The target is a PadR family transcriptional regulator from Chloroflexota.

Target sequence: MSKRRLPLEQTLLGFLMQEPMHGYDMHQQVEAELGQVWYMGISNIYGALKRLEQSDQVESTLVPQEGRPPRKVYQITPAGEQSFMDWLRQPVPVIREMRVEFPTKLYFFRALDLQGVDDLITAQEAVCREHVERLEHKAAQCAPHDINQLVFDFRRRQIEAIIDWLPTCGEEI

Starting nanobody, numbered sequentially along the chain: QVQLQESGGGLVQPGGSLRLSCAASGTNVSTRVMGWYRQAPGKERELVASIRARGGLIYAESVEGRFTISRDNVKNTLYLQMNSLKPEDTAMYYCRDVFTDSWGQGTQVTVSS

A model of the two together, with the target as the first chain:
């Protein structure tokens, strides 16, 4: 299994779709708006901003502050906008990442007042059902009393819980 | 369906001013990420100015201080006020709703003496 991936760079791009801001303010917004989904320290925010700048997805300028050193204000570029929009419209392909990545997408559909969340939900359900089918096939191939039957059944039940939950997202967003 | 209709282009001398308008339907200008783009002959279309969902503004370096993007939520219209125009600003100017990738037909701005 690959390591759990956090959608930090795409999350920062999403906040910058709302307005240009400082890295400190982005950290505060991640905590305030997505703190129940995941946590990220300030050094990780600045690391992600550096990578986004290196790939031309954001730009920064120094803005004077009264009685303090200038602070960087970050803004999204057209390349960053496209990257964020492409990511936002795609279902989460790795089911294990759904706990973090999918609620983050839902947040941005609401925060940016976007249409199309029902299409995303439908696409996500299809991905989940494909995984269920693969697990059912694997379970059917197990010998009697194979411990892997329990493993595949557990994973299938987790995904079915996600499938049962997905319709409620359309009602709330 | 988003529909965007630009107006206000024309011929103007260097140093002059124009105001472009983009009348929108099928979208709400007050909450959407929108922008003005331009394409000069033989060049790629480039961002001129955009307004973020919360009202933050982004300007291309070449126009900052000279151009102002704004919106009128009652008229559902996006504006680009262009001052101190230069020959380099000559281009077809387009309005865009970013998330739907909807574009208007464009309005020509020509700056020449």
């Amino acid at each position: 299994m690959s390591k759990r991936r956090l959608p930090l760079e795409q999350t920062l791009l999403g906040f910058l779709m709302q307005e240009p801001m400082h890295g400190y303010d982005m950290h505060q917004q991640v905590e305030a708006e997505l703190g129940q989904v995941w946590y990220m320290g300030i050094s990780n925010i600045y690391g992600a901003l550096k990578r986004l700048e290196q790939s031309d997805q954001v730009e920064s300028t120094l803005v004077p502050q009264e009685g303090r050193p200038p602070r960087k204000v970050y803004q999204i570029t057209p390349a960053g906008e496209q990257s964020f929009m492409d990511w936002l419209r795609q279902p989460v392909p790795v089911i294990r990442e759904m706990r973090v990545e999918f609620p983050t997408k839902l947040y941005f559909f609401r925060a940016l007042d976007l249409q199309g969340v029902d299409d995303l939900i439908t696409a996500q359900e299809a991905v989940c059902r494909e995984h269920v089918e693969r697990l059912e096939h694997k379970a059917a191939q197990c010998a009697p009393h194979d411990i892997n039957q329990l493993v595949f059944d557990f994973r299938r039940r987790q995904i079915e819980a996600i499938i049962d939950w997905l319709p409620t997202c359309g009602e709330e967003i | 369906q988003v529909q965007l209709q630009e107006s206000g282009g024309g011929l103007v001398q260097p140093g002059g001013s124009l105001r472009l308008s983009c009348a929108a339907s099928g979208t709400n200008v007050s909450t959407r990420v929108m922008g003005w783009y331009r394409q000069a002959p033989g060049k790629e279309r480039e961002l001129v100015a955009s307004i973020r969902a919360r009202g933050g503004l982004i300007y291309a370096e070449s126009v900052e201080g000279r151009f102002t993007i704004s919106r009128d939520n009652v008229k559902n219209t996006l504006y680009l006020q262009m001052n101190s125009l230069k020959p380099e600003d000559t281009a077809m100017y387009y309005c865009r709703d970013v998330f739907t990738d909807s574009w208007g037909q464009g309005t020509q701005v020509t700056v020449s003496s």

All structures and binding effects described here are computed, and none has been measured.

## Round 1: position 31

The first substitution is T to R at position 31 in the binder's CDR1, where the threonine only grazes target L112 and D113. The calculation favors it, and this variant becomes the template, the design that subsequent substitutions build on.

R31 itself just brushes target L112. Elsewhere, binder V98 gains contact with target E81, while binder R32 loses its hydrogen bond to the backbone of target D113. These shifts don't clearly explain the gain.

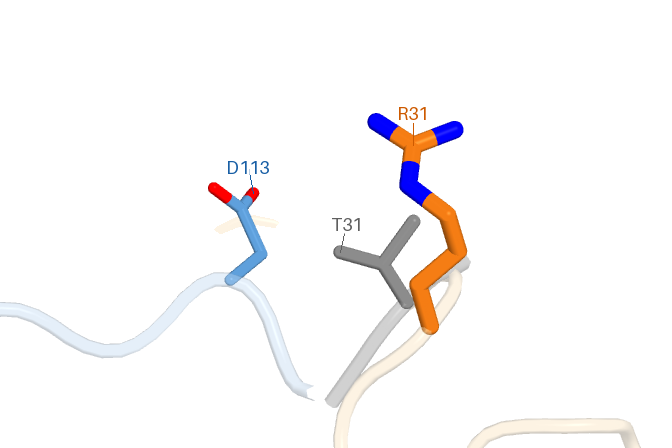
T to R at position 31, with the old side chain in gray, the new one in orange and target D113 in blue. Dashes in these pictures mark polar contacts in a single prediction; the discussion ignores those that don't recur across predictions.

## Round 2: position 57

Next is L to V at position 57 in CDR2, where the leucine lies just within reach of target P20. The predicted effect is neutral, so the template keeps L57. Valine makes the same marginal contact, which suggests that neither side chain contributes much.

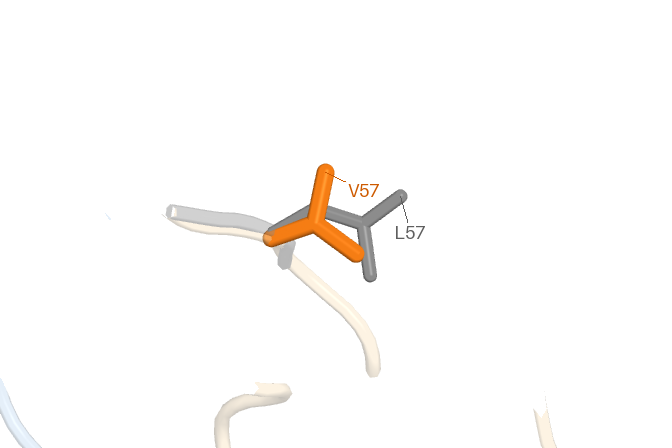
L to V at position 57, with no target residue near enough to be drawn.

## Round 3: positions 54 and 99

This round pairs R to D at position 54 with F to S at position 99. R54, in CDR2, lies against target Q18 and E19 and hydrogen-bonds to Q18, including backbone to backbone. F99, in CDR3, sits among target M17, M85, L112 and L114, with its backbone hydrogen-bonded to target R89.

The pair is expected to hurt badly and is dropped. No reliable binding pose emerges. Serine probably gives up hydrophobic packing, and aspartate may repel target E19, but the two effects can't be separated.

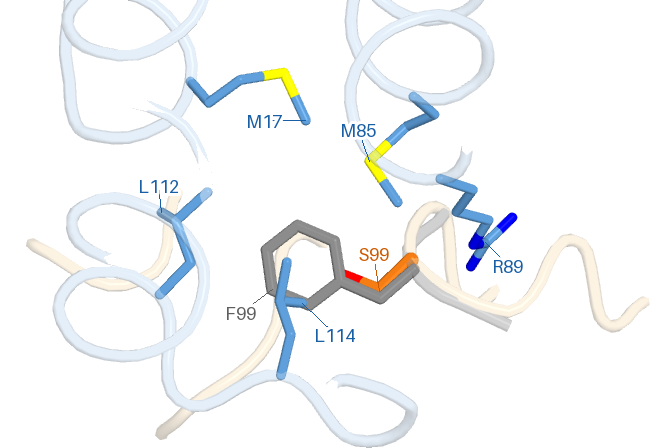
F to S at position 99, overlaid on the template's pose, with target M17, M85, R89, L112 and L114.

## Round 4: alanine at position 56

G to A at position 56 adds a methyl group to a CDR2 residue that skims target Q18, E19 and P20. This is disfavored by the calculation, and glycine stays.

A56 rests against target E19, and binder R54 gains a salt bridge to that same residue, so the contacts alone don't account for the loss. The loop may depend on a backbone conformation that glycine adopts more easily.

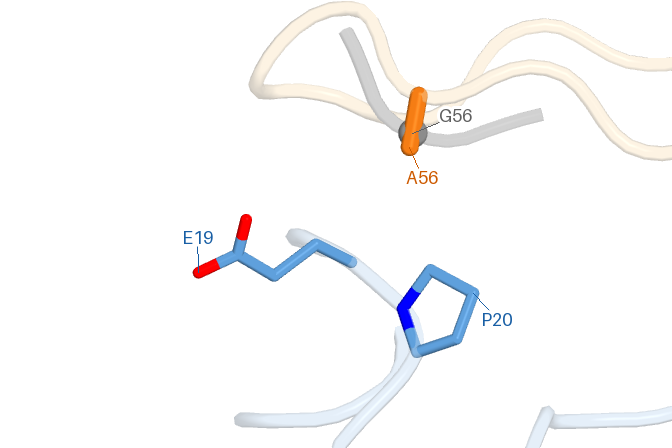
G to A at position 56, beside target E19 and P20.

## Round 5: glutamine at position 56

G to Q at position 56 puts a longer, polar side chain where glycine lightly touches target Q18 to P20. The calculation strongly disfavors it and cannot place the binder with confidence. As with alanine, the likely cost is loop strain or a shortage of room.

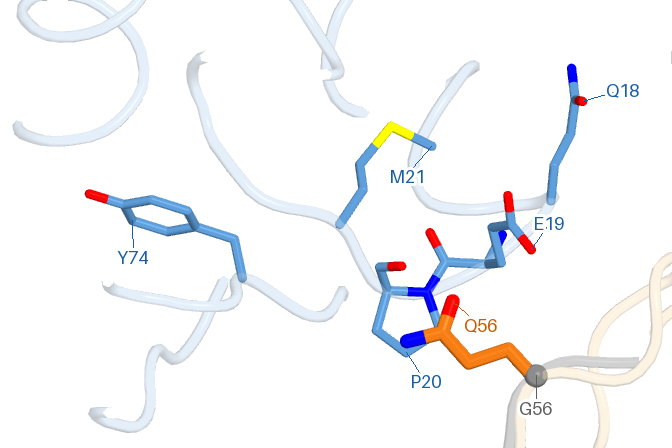
G to Q at position 56, overlaid on the template's pose, with target Q18, E19, P20, M21 and Y74.

## Round 6: tyrosine at position 52

Here the substitution is R to Y at position 52 in CDR2. The arginine lies along target M17, Q18, E19 and I76 and forms a salt bridge with target E81.

Tyrosine is expected to hurt a great deal, so R52 stays. The variant has no dependable pose. Either the lost charge or the poor fit of a rigid ring could be responsible.

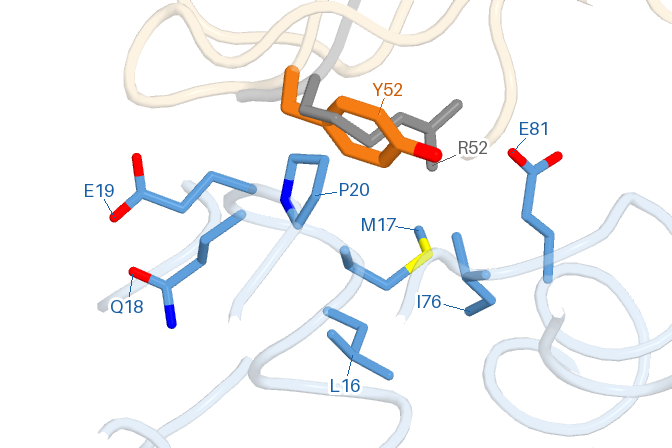
R to Y at position 52, among target L16 to P20, I76 and E81.

## Round 7: positions 52 and 99

R to Y at position 52 now comes with F to Y at position 99. These replace the arginine paired with target E81 and the phenylalanine seated on target M17, M85, L112 and L114.

The combination is heavily disfavored by the calculation and yields no trustworthy complex. Since Y52 does comparable damage alone, the result says little about Y99.

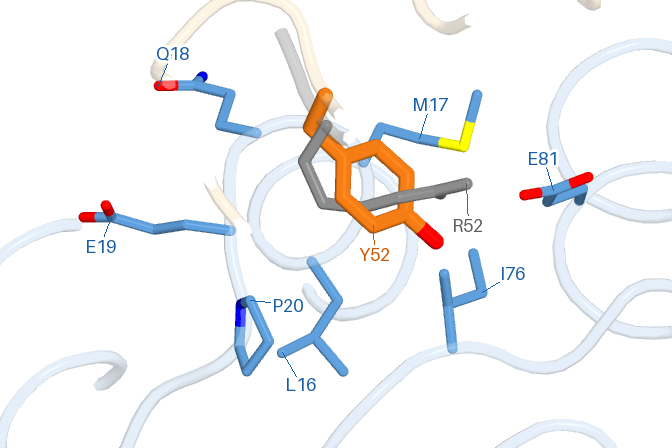
R to Y at position 52, overlaid on the template's pose, with target L16 to P20, I76 and E81.

## Round 8: position 98

V to D at position 98 changes a CDR3 residue that leans on target E81. It is expected to hurt severely, and the template keeps valine. The binder's placement becomes uncertain, plausibly because a carboxylate is costly to bury next to a glutamate.

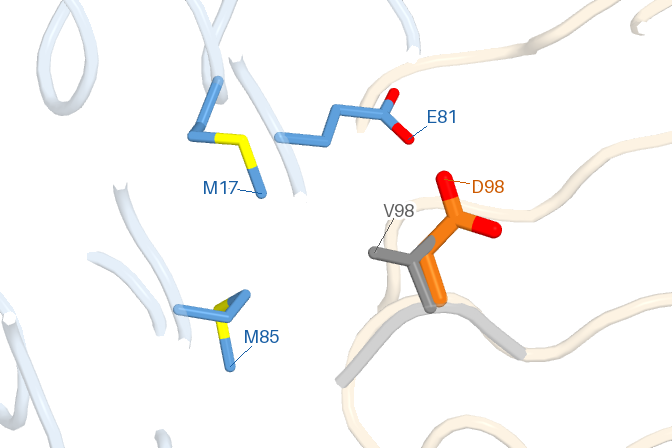
V to D at position 98, overlaid on the template's pose, with target M17, E81 and M85.

## Round 9: positions 56 and 99

G to W at position 56 is combined with F to N at position 99. The glycine borders target Q18 to P20, and the phenylalanine covers the target's methionine and leucine patch.

The calculation disfavors this by a wide margin and finds no convincing pose. Tryptophan may crowd or distort CDR2, and asparagine is a poor match for a nonpolar surface. Either could be enough.

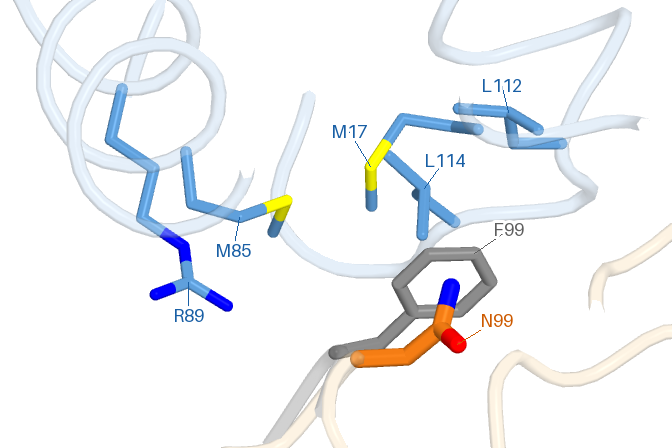
F to N at position 99, overlaid on the template's pose, with target M17, M85, R89, L112 and L114.

## Round 10: position 58

I to F at position 58 enlarges a CDR2 side chain that rests on target Q75. This substitution is expected to hurt greatly, so I58 remains. With no reliable pose to inspect, a reasonable guess is that the ring fits poorly in a space suited to isoleucine.

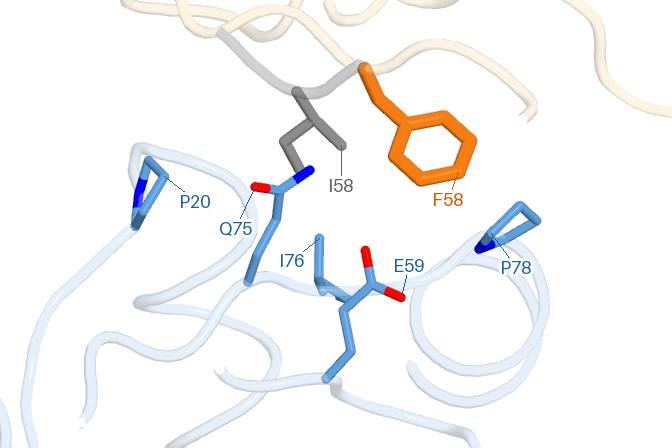
I to F at position 58, near target P20, E59, Q75, I76 and P78.

## Round 11: serine at 54, tryptophan at 58

R to S at position 54 and I to W at position 58 replace the residues that hydrogen-bond to target Q18 and contact target Q75, respectively. Together they are strongly disfavored by the calculation, and neither is kept.

The modelled binder moves to a different pose, with S54 hydrogen-bonded to target E133 and W58 against target H137. These contacts probably reflect the loss of the original fit more than a useful new site.

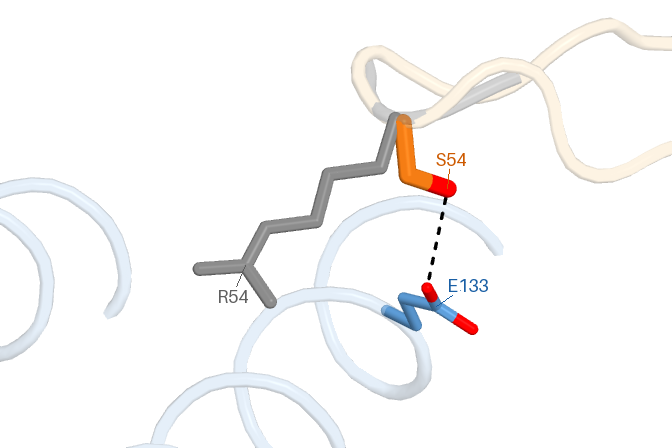
R to S at position 54, with the template laid onto the new pose beside target E133.

## Round 12: position 100

T to W at position 100 alters a CDR3 residue in only glancing contact with target R89. The calculation sharply disfavors it, and no credible pose results. Tryptophan may be too bulky here or may disturb the neighboring binder F99, so a light contact need not mean there is room to fill.

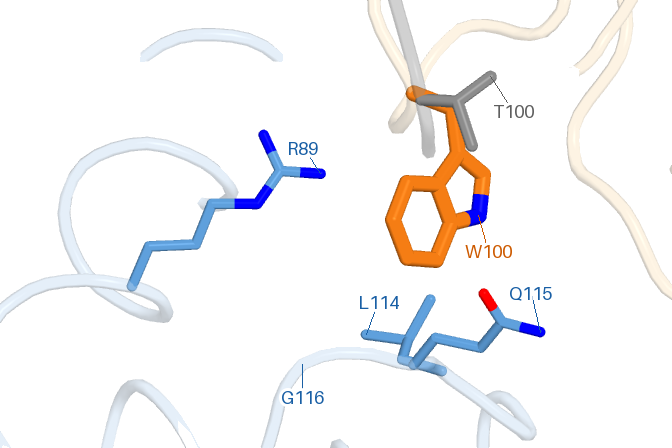
T to W at position 100, overlaid on the template's pose, with target R89, L114, Q115 and G116.

## Round 13: positions 55 and 99

This round combines G to N at position 55 with F to Y at position 99. G55, in CDR2, grazes target Q18, while F99 lies on target M17, M85, L112 and L114. The pair is expected to help, and both substitutions join the template.

N55 still only brushes target Q18. Y99 loses contact with target M17 but keeps the rest of the patch and its backbone hydrogen bond to target R89. It also adds a hydrogen bond to the backbone of target L112. That bond is an appealing explanation, although a contribution from N55 can't be excluded.

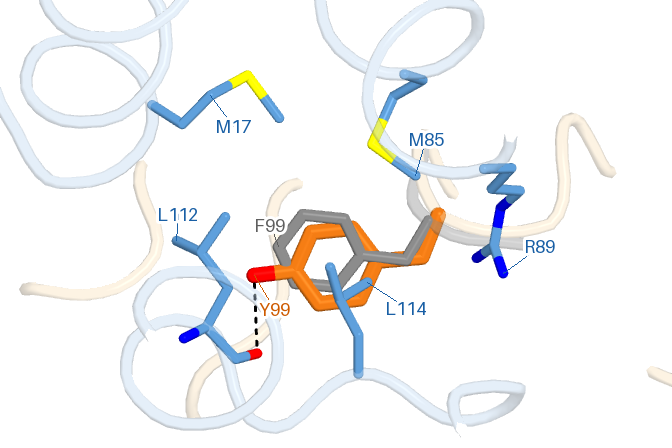
F to Y at position 99, among target M17, M85, R89, L112 and L114.

## Round 14: proline at position 56

G to P at position 56 replaces the flexible residue skirting target Q18 to P20 with a constrained one. Proline is expected to hurt badly, and the model settles on no clear pose. Every replacement of G56 so far fits the idea that this turn needs glycine's small size or backbone freedom.

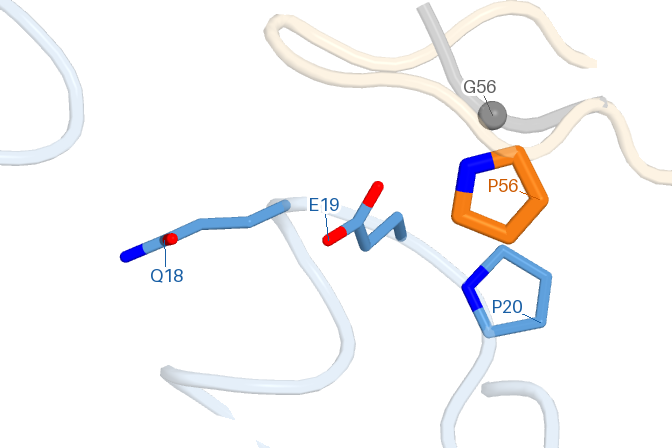
G to P at position 56, overlaid on the template's pose, with target Q18, E19 and P20.

## Round 15: glutamine at 54, threonine at 58

R to Q at position 54 is paired with I to T at position 58. The arginine contacts target Q18 and E19, and the isoleucine contacts target Q75.

The calculation heavily disfavors the pair, leaving the template unchanged. The binding geometry is unresolved. Losing a positive charge near target E19 could matter, as could shrinking the nonpolar surface at binder position 58.

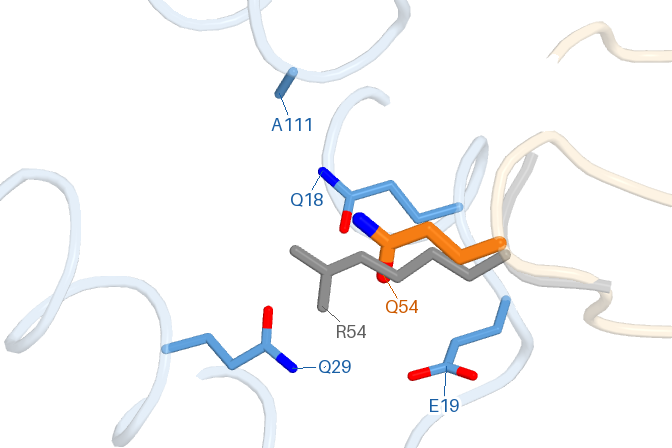
R to Q at position 54, overlaid on the template's pose, with target Q18, E19, Q29 and A111.

## Round 16: tyrosine at 52, phenylalanine at 99

R to Y at position 52 comes with Y to F at position 99. This removes the arginine that pairs with target E81 and the hydroxyl that reaches the backbone of target L112.

The two are expected to hurt severely, and both are discarded. As in the other Y52 variants, no reliable pose appears, so the value of the hydroxyl on binder Y99 remains unsettled.

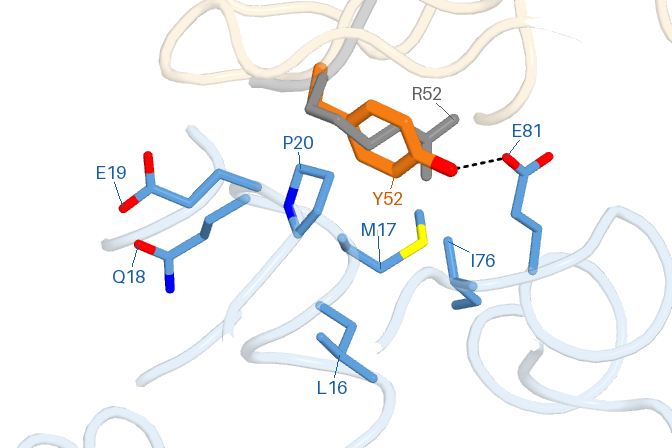
R to Y at position 52, surrounded by target L16 to P20, I76 and E81.

## Round 17: methionine at position 52

R to M at position 52 puts an uncharged, flexible chain where arginine contacts target M17, Q18, E19 and I76 and bridges to E81. It is favored by the calculation and enters the template.

M52 lies against target M17 and E19, and binder framework residue Y37 gains contact with target P78. The salt bridge from position 52 therefore appears dispensable, which suggests that tyrosine's problem is its shape more than its lack of charge.

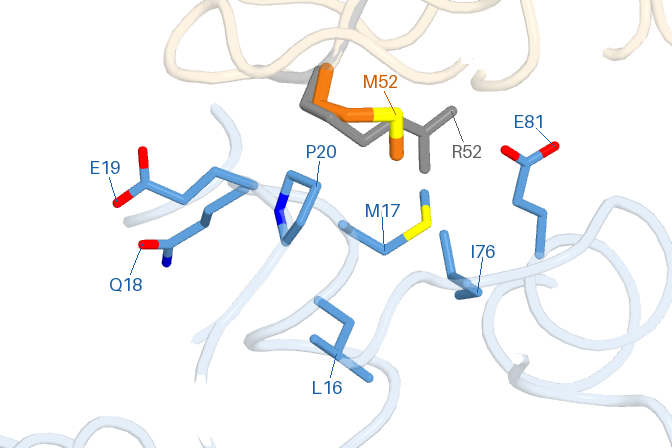
R to M at position 52, among target L16 to P20, I76 and E81.

## The resulting design and the target's preferences

The best design overall comes from round 17. It carries R31, M52, N55 and Y99, and the calculation strongly favors it over the starting nanobody.

Final sequence: QVQLQESGGGLVQPGGSLRLSCAASGTNVSRRVMGWYRQAPGKERELVASIMARNGLIYAESVEGRFTISRDNVKNTLYLQMNSLKPEDTAMYYCRDVYTDSWGQGTQVTVSS

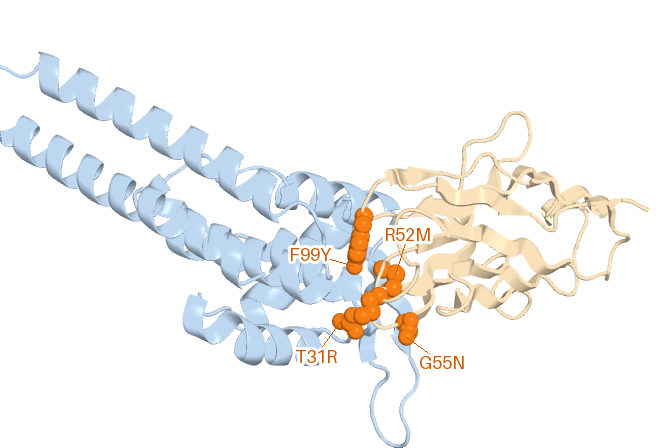
The whole final complex, with the target in pale blue, the binder in pale orange and the side chains that differ from the start as orange spheres.

In CDR2, the predictions favor a loop that closely follows target M17 to P20. Binder A53 and R54 form backbone hydrogen bonds with this stretch, and binder V33 adds a contact with M17 from CDR1. Position 52 does best with a flexible, unbranched side chain, methionine ahead of arginine. Glycine is preferred at 56, and isoleucine at 58 against target P20 and Q75. R54 seems worth keeping, though it is never changed alone.

In CDR3, the predictions favor an aromatic residue at 99, where the final tyrosine covers target M17, L112 and L114 and hydrogen-bonds to R89 and the L112 backbone. Nonpolar valine suits position 98. In the final model, binder R96 also forms a salt bridge with target E81 and a hydrogen bond with target Q82, while framework Y37 and L47 rest on target P78.

The calculations argue against replacing binder G56, placing aromatic rings at 52, 58 or 100, or putting aspartate at 98. Small polar residues at 99 also look risky, although that evidence comes only from paired substitutions.